# Nanobody variants against the iron transporter FeoA

A single glutamate, set in a strand beside a patch of leucines, is the only acidic residue in this site on the bacterial iron transport protein FeoA. The binder is a 117-residue nanobody. All structures and binding effects described here are computed, and none has been measured.

Target sequence: MVNLTEIKEHKSCRIVEIRGGKELIRKLDSLGVRPGVKITKISSHFLKGPVTIHAGCTELALGHGMAKQIIVEG

Starting nanobody: QLQLVESGGGLVQAGGSMRLSCAASGSIAGYEPGWHRQAPGKQRELVAAIRGGSTTYDDSVKGRFTISRDNTKNTVYLQMNSLKVEDTAVYYCARSKSDGGIYVRYWGQGTQVTVSS

Backbone model:
Amino acid sequence: MVNLTEIKEHKSCRIVEIRGGKELIRKLDSLGVRPGVKITKISSHFLKGPVTIHAGCTELALGHGMAKQIIVEG
Amino acid sequence: QLQLVESGGGLVQAGGSMRLSCAASGSIAGYEPGWHRQAPGKQRELVAAIRGGSTTYDDSVKGRFTISRDNTKNTVYLQMNSLKVEDTAVYYCARSKSDGGIYVRYWGQGTQVTVSS
């Protein structure tokens, strides 16, 4: 298992766990990002910048620190 | 969660006009609307957006296309006049918000616009 910053662009995977505080977990859940959800990584920045993902018809750009808290299969 | 559904696309003769609609189900509060298009073999590109009460247009559509909205119906429109064959594309509605350091964009499924000469 790896975090979201460690997967390659255009890879699809399922979220296993969201580490971090209750506030982060609640915010991501309200946006449809929770364990069991399939996501696709669209881009990441080579200087530890934002990570962009798709979950269905929803696009999210997450800061690098936030992306490190999202654990995926793989 | 916000779901977007485009309608109003179809076949139109060059020089003609067409109005696209995008209905949203769910809360639109804080989400700024936009229209994008994707022609065959090309990447999706911004066409028009409303940001902070101001409108923005791609140079290729300025003077011909108008984005507008009716918040009482949770609907955004794209009025397309003086259509050209080059405007042929799938048109996608989008709504975007920055929230607590997360940028969120919802996409519709798209509606085909075909302009024949």
């Amino acid at each position: 298992m790896v975090n979201l910053t460690e997967i390659k662009e255009h890879k699809s995977c399922r979220i296993v766990e969201i580490r971090g505080g209750k506030e982060l977990i609640r915010k991501l859940d309200s946006l449809g990002v929770r364990p069991g959800v399939k996501i696709t990584k669209i881009s990441s920045h080579f200087l530890k910048g934002p990570v962009t993902i798709h979950a269905g018809c929803t696009e999210l750009a997450l800061g690098h620190g936030m992306a490190k808290q999202i654990i995926v299969e793989g | 969660q916000l779901q977007l559904v485009e309608s109003g696309g179809g076949l139109v003769q060059a020089g003609g006009s067409m109005r696209l609609s995008c209905a949203a189900s769910g809360s639109i509060a804080g989400y700024e609307p936009g229209w994008h298009r994707q022609a065959p073999g090309k990447q999706r590109e911004l066409v028009a957006a409303i940001r902070g009460g101001s409108t923005t247009y791609d140079d290729s559509v300025k003077g011909r296309f108008t984005i507008s909205r009716d918040n009482t119906k949770n609907t955004v429109y794209l009025q397309m006049n003086s259509l050209k064959v080059e405007d042929t594309a799938v048109y996608y509605c989008a709504r975007s918000k920055s929230d607590g350091g997360i940028y969120v964009r919802y996409w519709g499924q798209g509606t085909q616009v075909t302009v024949s000469s």

Numbering runs sequentially along each chain and follows no antibody scheme. The nanobody's CDR3 loop lies along the target strand, where its Tyr103, Arg105 and framework Trp107 form backbone hydrogen bonds with FeoA's Ala61, Glu59 and Cys57, respectively. Each round mutates the best design so far and is compared with it.

## Round 1: position 102

Tyrosine in place of Ile102 in CDR3 is a predicted loss. The isoleucine nestles among FeoA's Lys27, Leu31, Leu62 and Met66, whereas the variant cannot be placed reliably on the target. This mostly nonpolar patch may be a poor fit for a rigid ring with a polar tip. Ile102 stays.

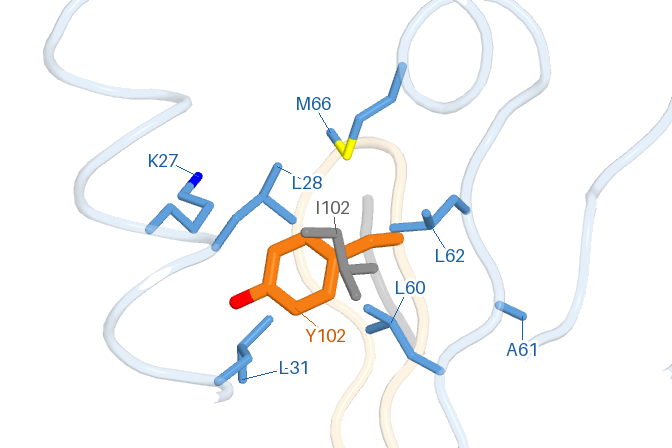
Tyrosine (orange) in place of Ile102 (gray), with target residues in blue, including Lys27, Leu31, Leu62 and Met66. Here and below, any dashes link polar atoms that lie close in one sampled model; some don't hold up in repeat predictions, and the text doesn't count them.

## Round 2: position 97

With glutamate in place of Lys97 in CDR3, computed binding goes down sharply. The lysine has no lasting contact with FeoA, so contacts do not explain why the variant lacks a dependable binding mode. Reversing the charge might disturb the loop's shape. Lys97 is retained.

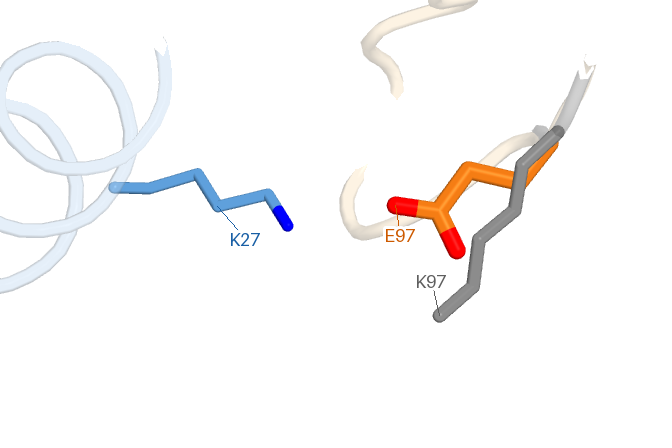
Glutamate in place of Lys97, with the target's Lys27.

## Round 3: position 103

Asparagine in place of Tyr103 in CDR3 is expected to enhance affinity. The backbone hydrogen bond to FeoA's Ala61 survives, while the tyrosine's packing against that residue disappears. Strand pairing apparently needs no ring here, though the contacts give no reason for the gain. Asn103 is carried forward.

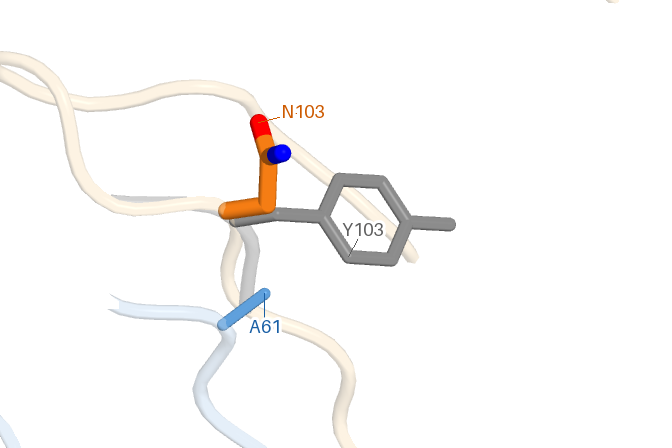
Asparagine in place of Tyr103, with the target's Ala61.

## Round 4: positions 99 and 103

Arginine in place of both Asp99 and Asn103 in CDR3 is expected to hurt. In the best design so far, Asp99 forms a salt bridge with FeoA's Lys27, which Arg99 only grazes. Arg103 keeps the backbone bond and leans on the target's Ala61, and the nanobody's Gly100 and Ile102 gain contacts with Lys27. Putting a positive charge near that lysine may outweigh these additions, but the mutations are not separated. Neither is kept.

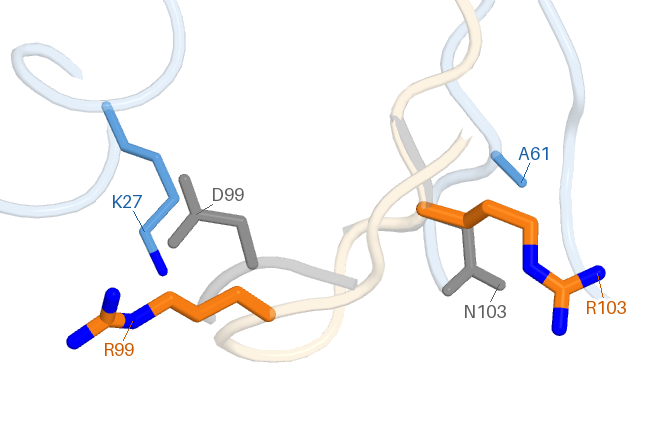
Arginine in place of Asp99 and Asn103, with the target's Lys27 and Ala61.

## Round 5: positions 102 and 105

Methionine in place of Ile102, with lysine in place of Arg105, gives a large predicted loss. Beforehand, Ile102 touches FeoA's Leu31, Leu60, Leu62 and Met66, and Arg105 forms a salt bridge with its Glu59. Afterwards, no trustworthy complex emerges. Nonpolar character and charge are both preserved, so shape may matter at either position. Both mutations are dropped.

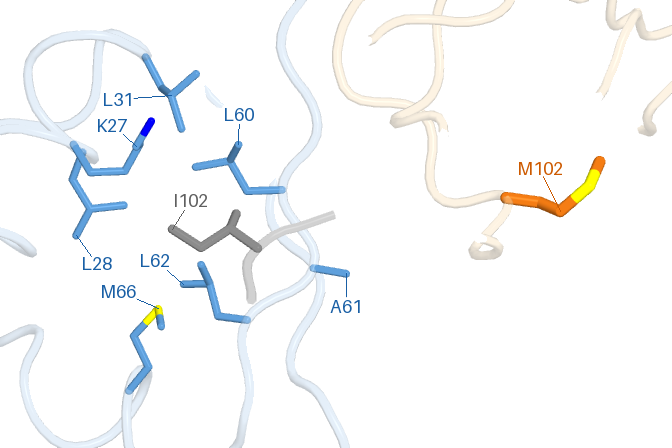
Methionine in place of Ile102, laid onto the earlier design's pose, with target residues including Leu31, Leu60, Leu62 and Met66.

## Round 6: positions 99 and 106

The variant with asparagine in place of Asp99 and proline in place of Tyr106 is expected to be a much weaker binder. Asp99 pairs with FeoA's Lys27 and Tyr106 rests against its Thr58, but the variant's placement is uncertain. Asparagine removes a charge, and proline can distort a paired strand, so either could be responsible. Neither goes forward.

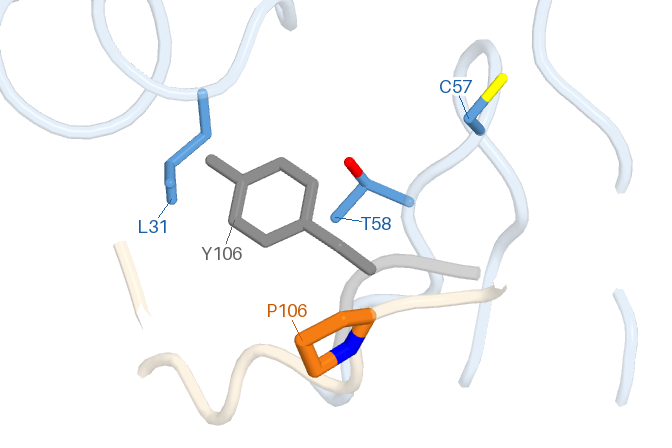
Proline in place of Tyr106, with the target's Leu31, Cys57 and Thr58.

## Round 7: positions 101 and 102

Tryptophan in place of Gly101 and methionine in place of Ile102 leave computed binding about level. The glycine only brushes FeoA's Ala61 and Met66, while tryptophan lies against its Leu24, Lys27 and Met66. Met102 keeps the target's Leu62 and Met66 but trades Leu31 and Leu60 for Lys27 and Leu28, and the nanobody's Asp99 stops packing against Lys27. Gains and losses may cancel. Methionine is thus tolerated, at least beside Trp101, but the pair is not adopted.

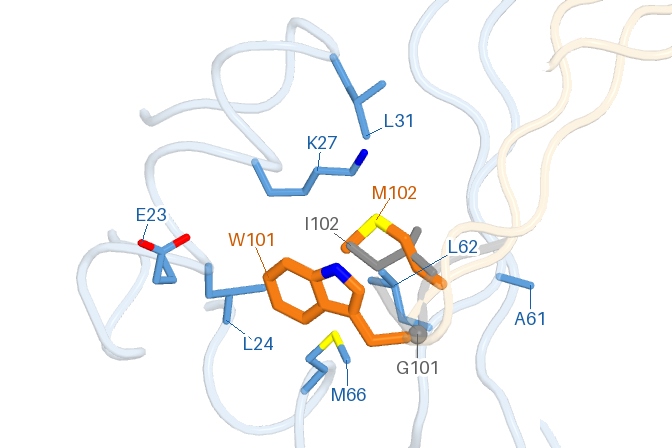
Tryptophan in place of Gly101 and methionine in place of Ile102, with target residues including Leu24, Lys27, Leu62 and Met66.

## Round 8: positions 99 and 105

Glutamate in place of Asp99 and leucine in place of Arg105 are expected to reduce affinity greatly. The original residues form salt bridges with FeoA's Lys27 and Glu59, and the variant has no well-defined position. Leucine cannot pair with a charge, while glutamate holds its charge farther out than aspartate does. Their shares of the loss are unknown, and both are discarded.

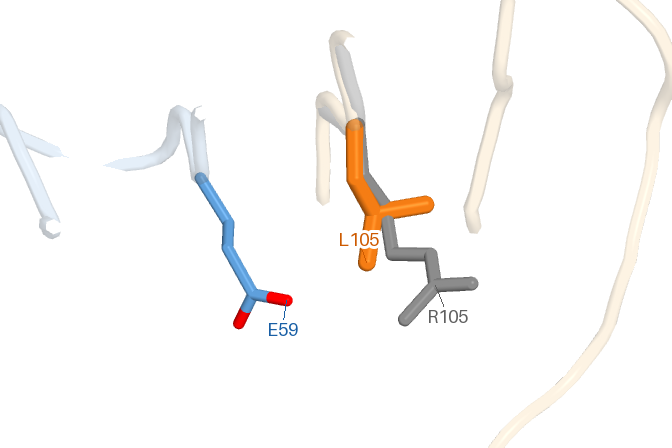
Leucine in place of Arg105, with the target's Glu59.

## Round 9: position 99

Glutamine in place of Asp99 brings a large predicted loss. The aspartate's salt bridge to FeoA's Lys27 is impossible for a neutral amide, and no reliable complex is modelled. A short acid seems to suit this spot. Charge is probably not the whole explanation, since the Arg99 variant, with its second mutation, suffers less. Asp99 remains.

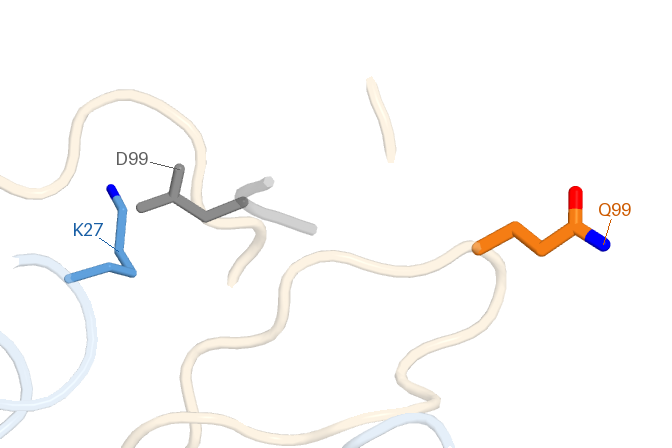
Glutamine in place of Asp99, laid onto the earlier design's pose, with the target's Lys27.

## Round 10: positions 99 and 103

With tryptophan in place of Asp99 and leucine in place of Asn103, computed binding goes down. Trp99 lies against FeoA's Lys27 and Leu31 without a salt bridge, and Leu103 adds packing to its backbone bond with Ala61. The nanobody's Gly100 and Ile102 again pick up contacts with Lys27. The extra contact may not repay the lost charge pair, although Leu103 could also contribute. Both are set aside.

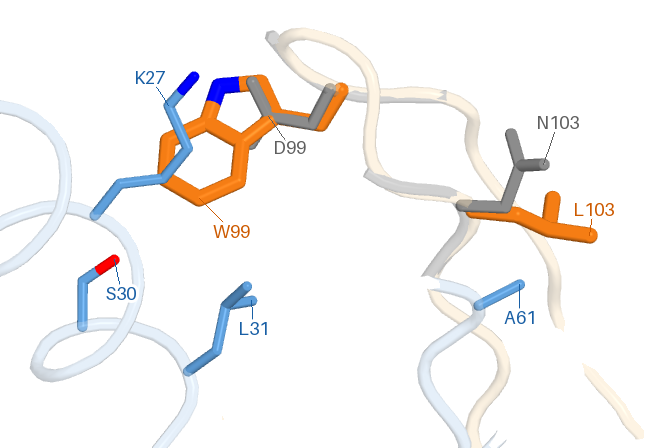
Tryptophan in place of Asp99 and leucine in place of Asn103, with the target's Lys27, Ser30, Leu31 and Ala61.

## Round 11: positions 103 and 104

Tyrosine in place of Asn103 and threonine in place of Val104 are expected to hurt badly. Asn103 bonds to FeoA's Ala61 and Val104 sits against its Leu31 and Leu60, but the variant finds no convincing fit. The starting design docks with Tyr103 and differs from this variant only at 104, which implicates threonine. It is close to valine in size but probably puts a hydroxyl against the leucines. Neither mutation is kept.

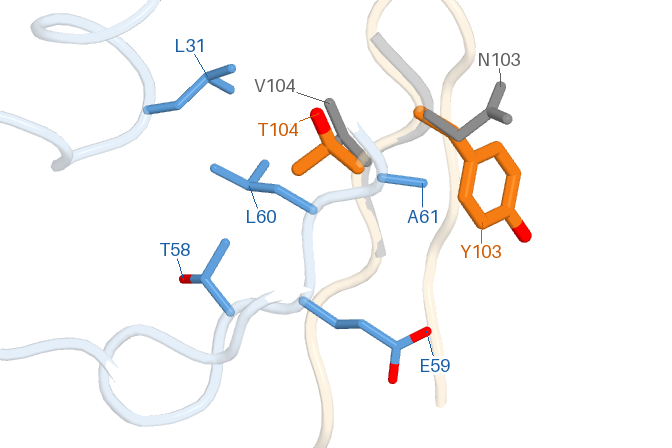
Tyrosine in place of Asn103 and threonine in place of Val104, with target residues including Leu31, Leu60 and Ala61.

## Round 12: position 52

Aspartate in place of Gly52 in CDR2 makes little difference to predicted binding. Neither residue keeps up any contact with FeoA, so the new charge presumably lies too far away to matter. Gly52 stays.

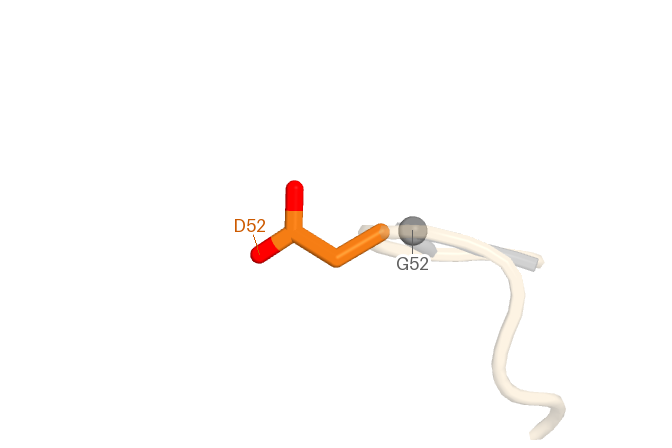
Aspartate in place of Gly52, with no target residue near enough to draw.

## Round 13: position 106

Histidine in place of Tyr106 in CDR3 is a predicted gain. The smaller ring still rests against FeoA's Thr58 and now hydrogen-bonds to it, which plausibly suits that polar residue. The gain comes even though the nanobody's Arg105 loses its salt bridge to the target's Glu59. His106 joins Asn103 in the best design so far.

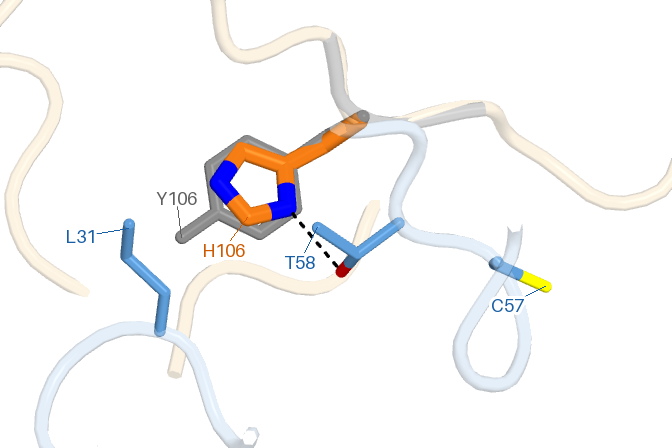
Histidine in place of Tyr106, with the target's Leu31, Cys57 and Thr58.

## Round 14: positions 103 and 104

With phenylalanine in place of Asn103 and isoleucine in place of Val104, the nanobody is expected to be a stronger binder. Phe103 keeps the backbone bond to FeoA's Ala61 and adds packing there. Ile104 meets the target's Leu31 and Leu60 as valine does, perhaps filling the space more fully. The salt bridge from Arg105 to FeoA's Glu59 also returns. Neither mutation can be credited alone, and both are carried forward.

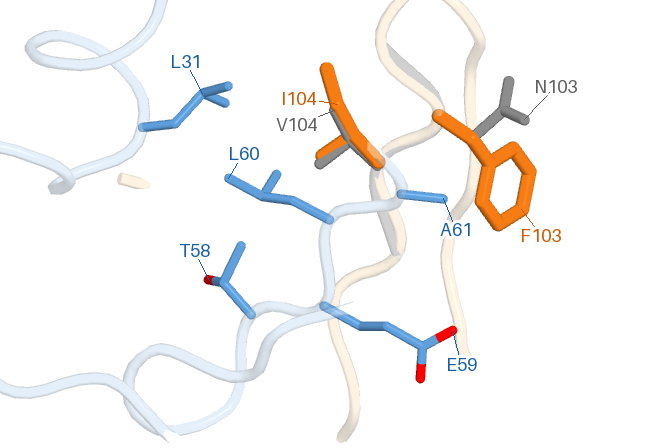
Phenylalanine in place of Asn103 and isoleucine in place of Val104, with target residues including Leu31, Glu59, Leu60 and Ala61.

## Round 15: position 55

Isoleucine in place of Thr55 in CDR2 leaves expected affinity essentially unchanged. Neither side chain engages FeoA consistently, so the added nonpolar surface seems to have no partner. Thr55 is retained.

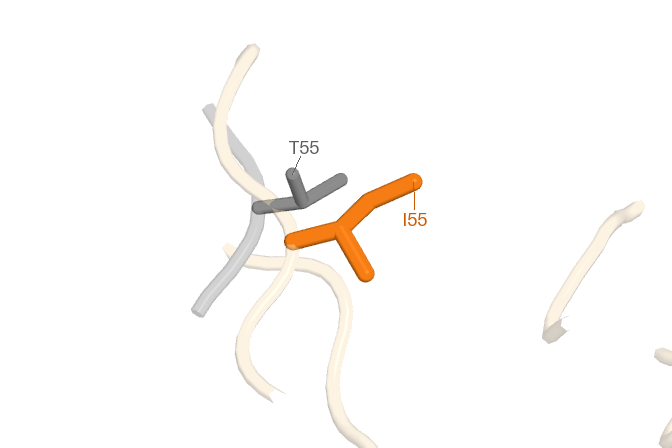
Isoleucine in place of Thr55, with no target residue close enough to show.

## Round 16: position 105

Methionine in place of Arg105 in CDR3 sends computed binding far down. The backbone bond to FeoA's Glu59 persists, but the neutral side chain cannot form the salt bridge. Losing a positive charge near the glutamate is a likely cause. Still, round 13 gains without the bridge and the lysine variant fares badly alongside Met102, so arginine's shape may also count. Arg105 stays.

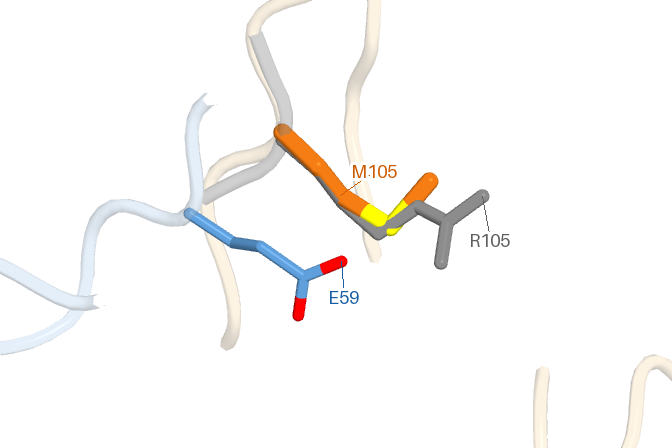
Methionine in place of Arg105, with the target's Glu59.

## The best design overall

The round 14 design ranks highest, with phenylalanine in place of Tyr103, isoleucine in place of Val104 and histidine in place of Tyr106. It is expected to be a much stronger binder than the start, and its interface is predicted with moderate confidence.

Final nanobody: QLQLVESGGGLVQAGGSMRLSCAASGSIAGYEPGWHRQAPGKQRELVAAIRGGSTTYDDSVKGRFTISRDNTKNTVYLQMNSLKVEDTAVYYCARSKSDGGIFIRHWGQGTQVTVSS

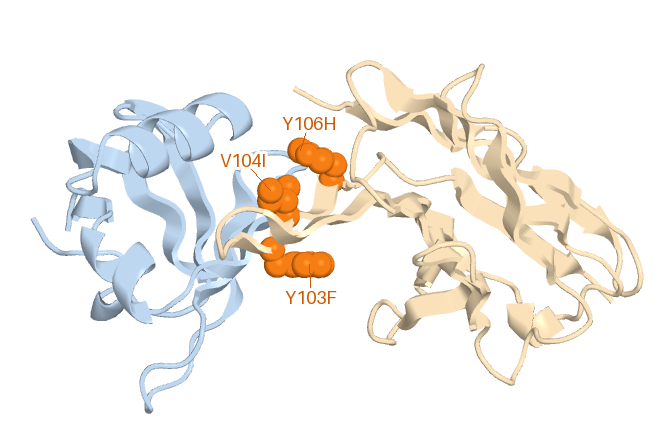
The whole final complex, with FeoA pale blue, the nanobody pale orange and the side chains that differ from the start as orange spheres.

## What FeoA wants from a binder

The predictions favor a binder that pairs its backbone with the target's Ala61, Glu59 and Cys57, here through positions 103, 105 and 107. They favor branched nonpolar side chains at 102 and 104, facing FeoA's leucines and Met66, and histidine at 106 to hydrogen-bond with its Thr58. Complementary charges complete the interface, with the binder's Asp99 meeting Lys27 and its Arg105 meeting Glu59. Position 103 is more permissive, accepting asparagine or, alongside Ile104, phenylalanine.

The predictions argue against replacing Asp99 or Arg105, reversing the charge of Lys97, or using tyrosine at 102 or threonine at 104. Proline within the paired stretch is also suspect, though it is never tried alone. Bulky residues that add contacts do not necessarily raise computed binding, and the CDR2 mutations at 52 and 55 leave it about the same.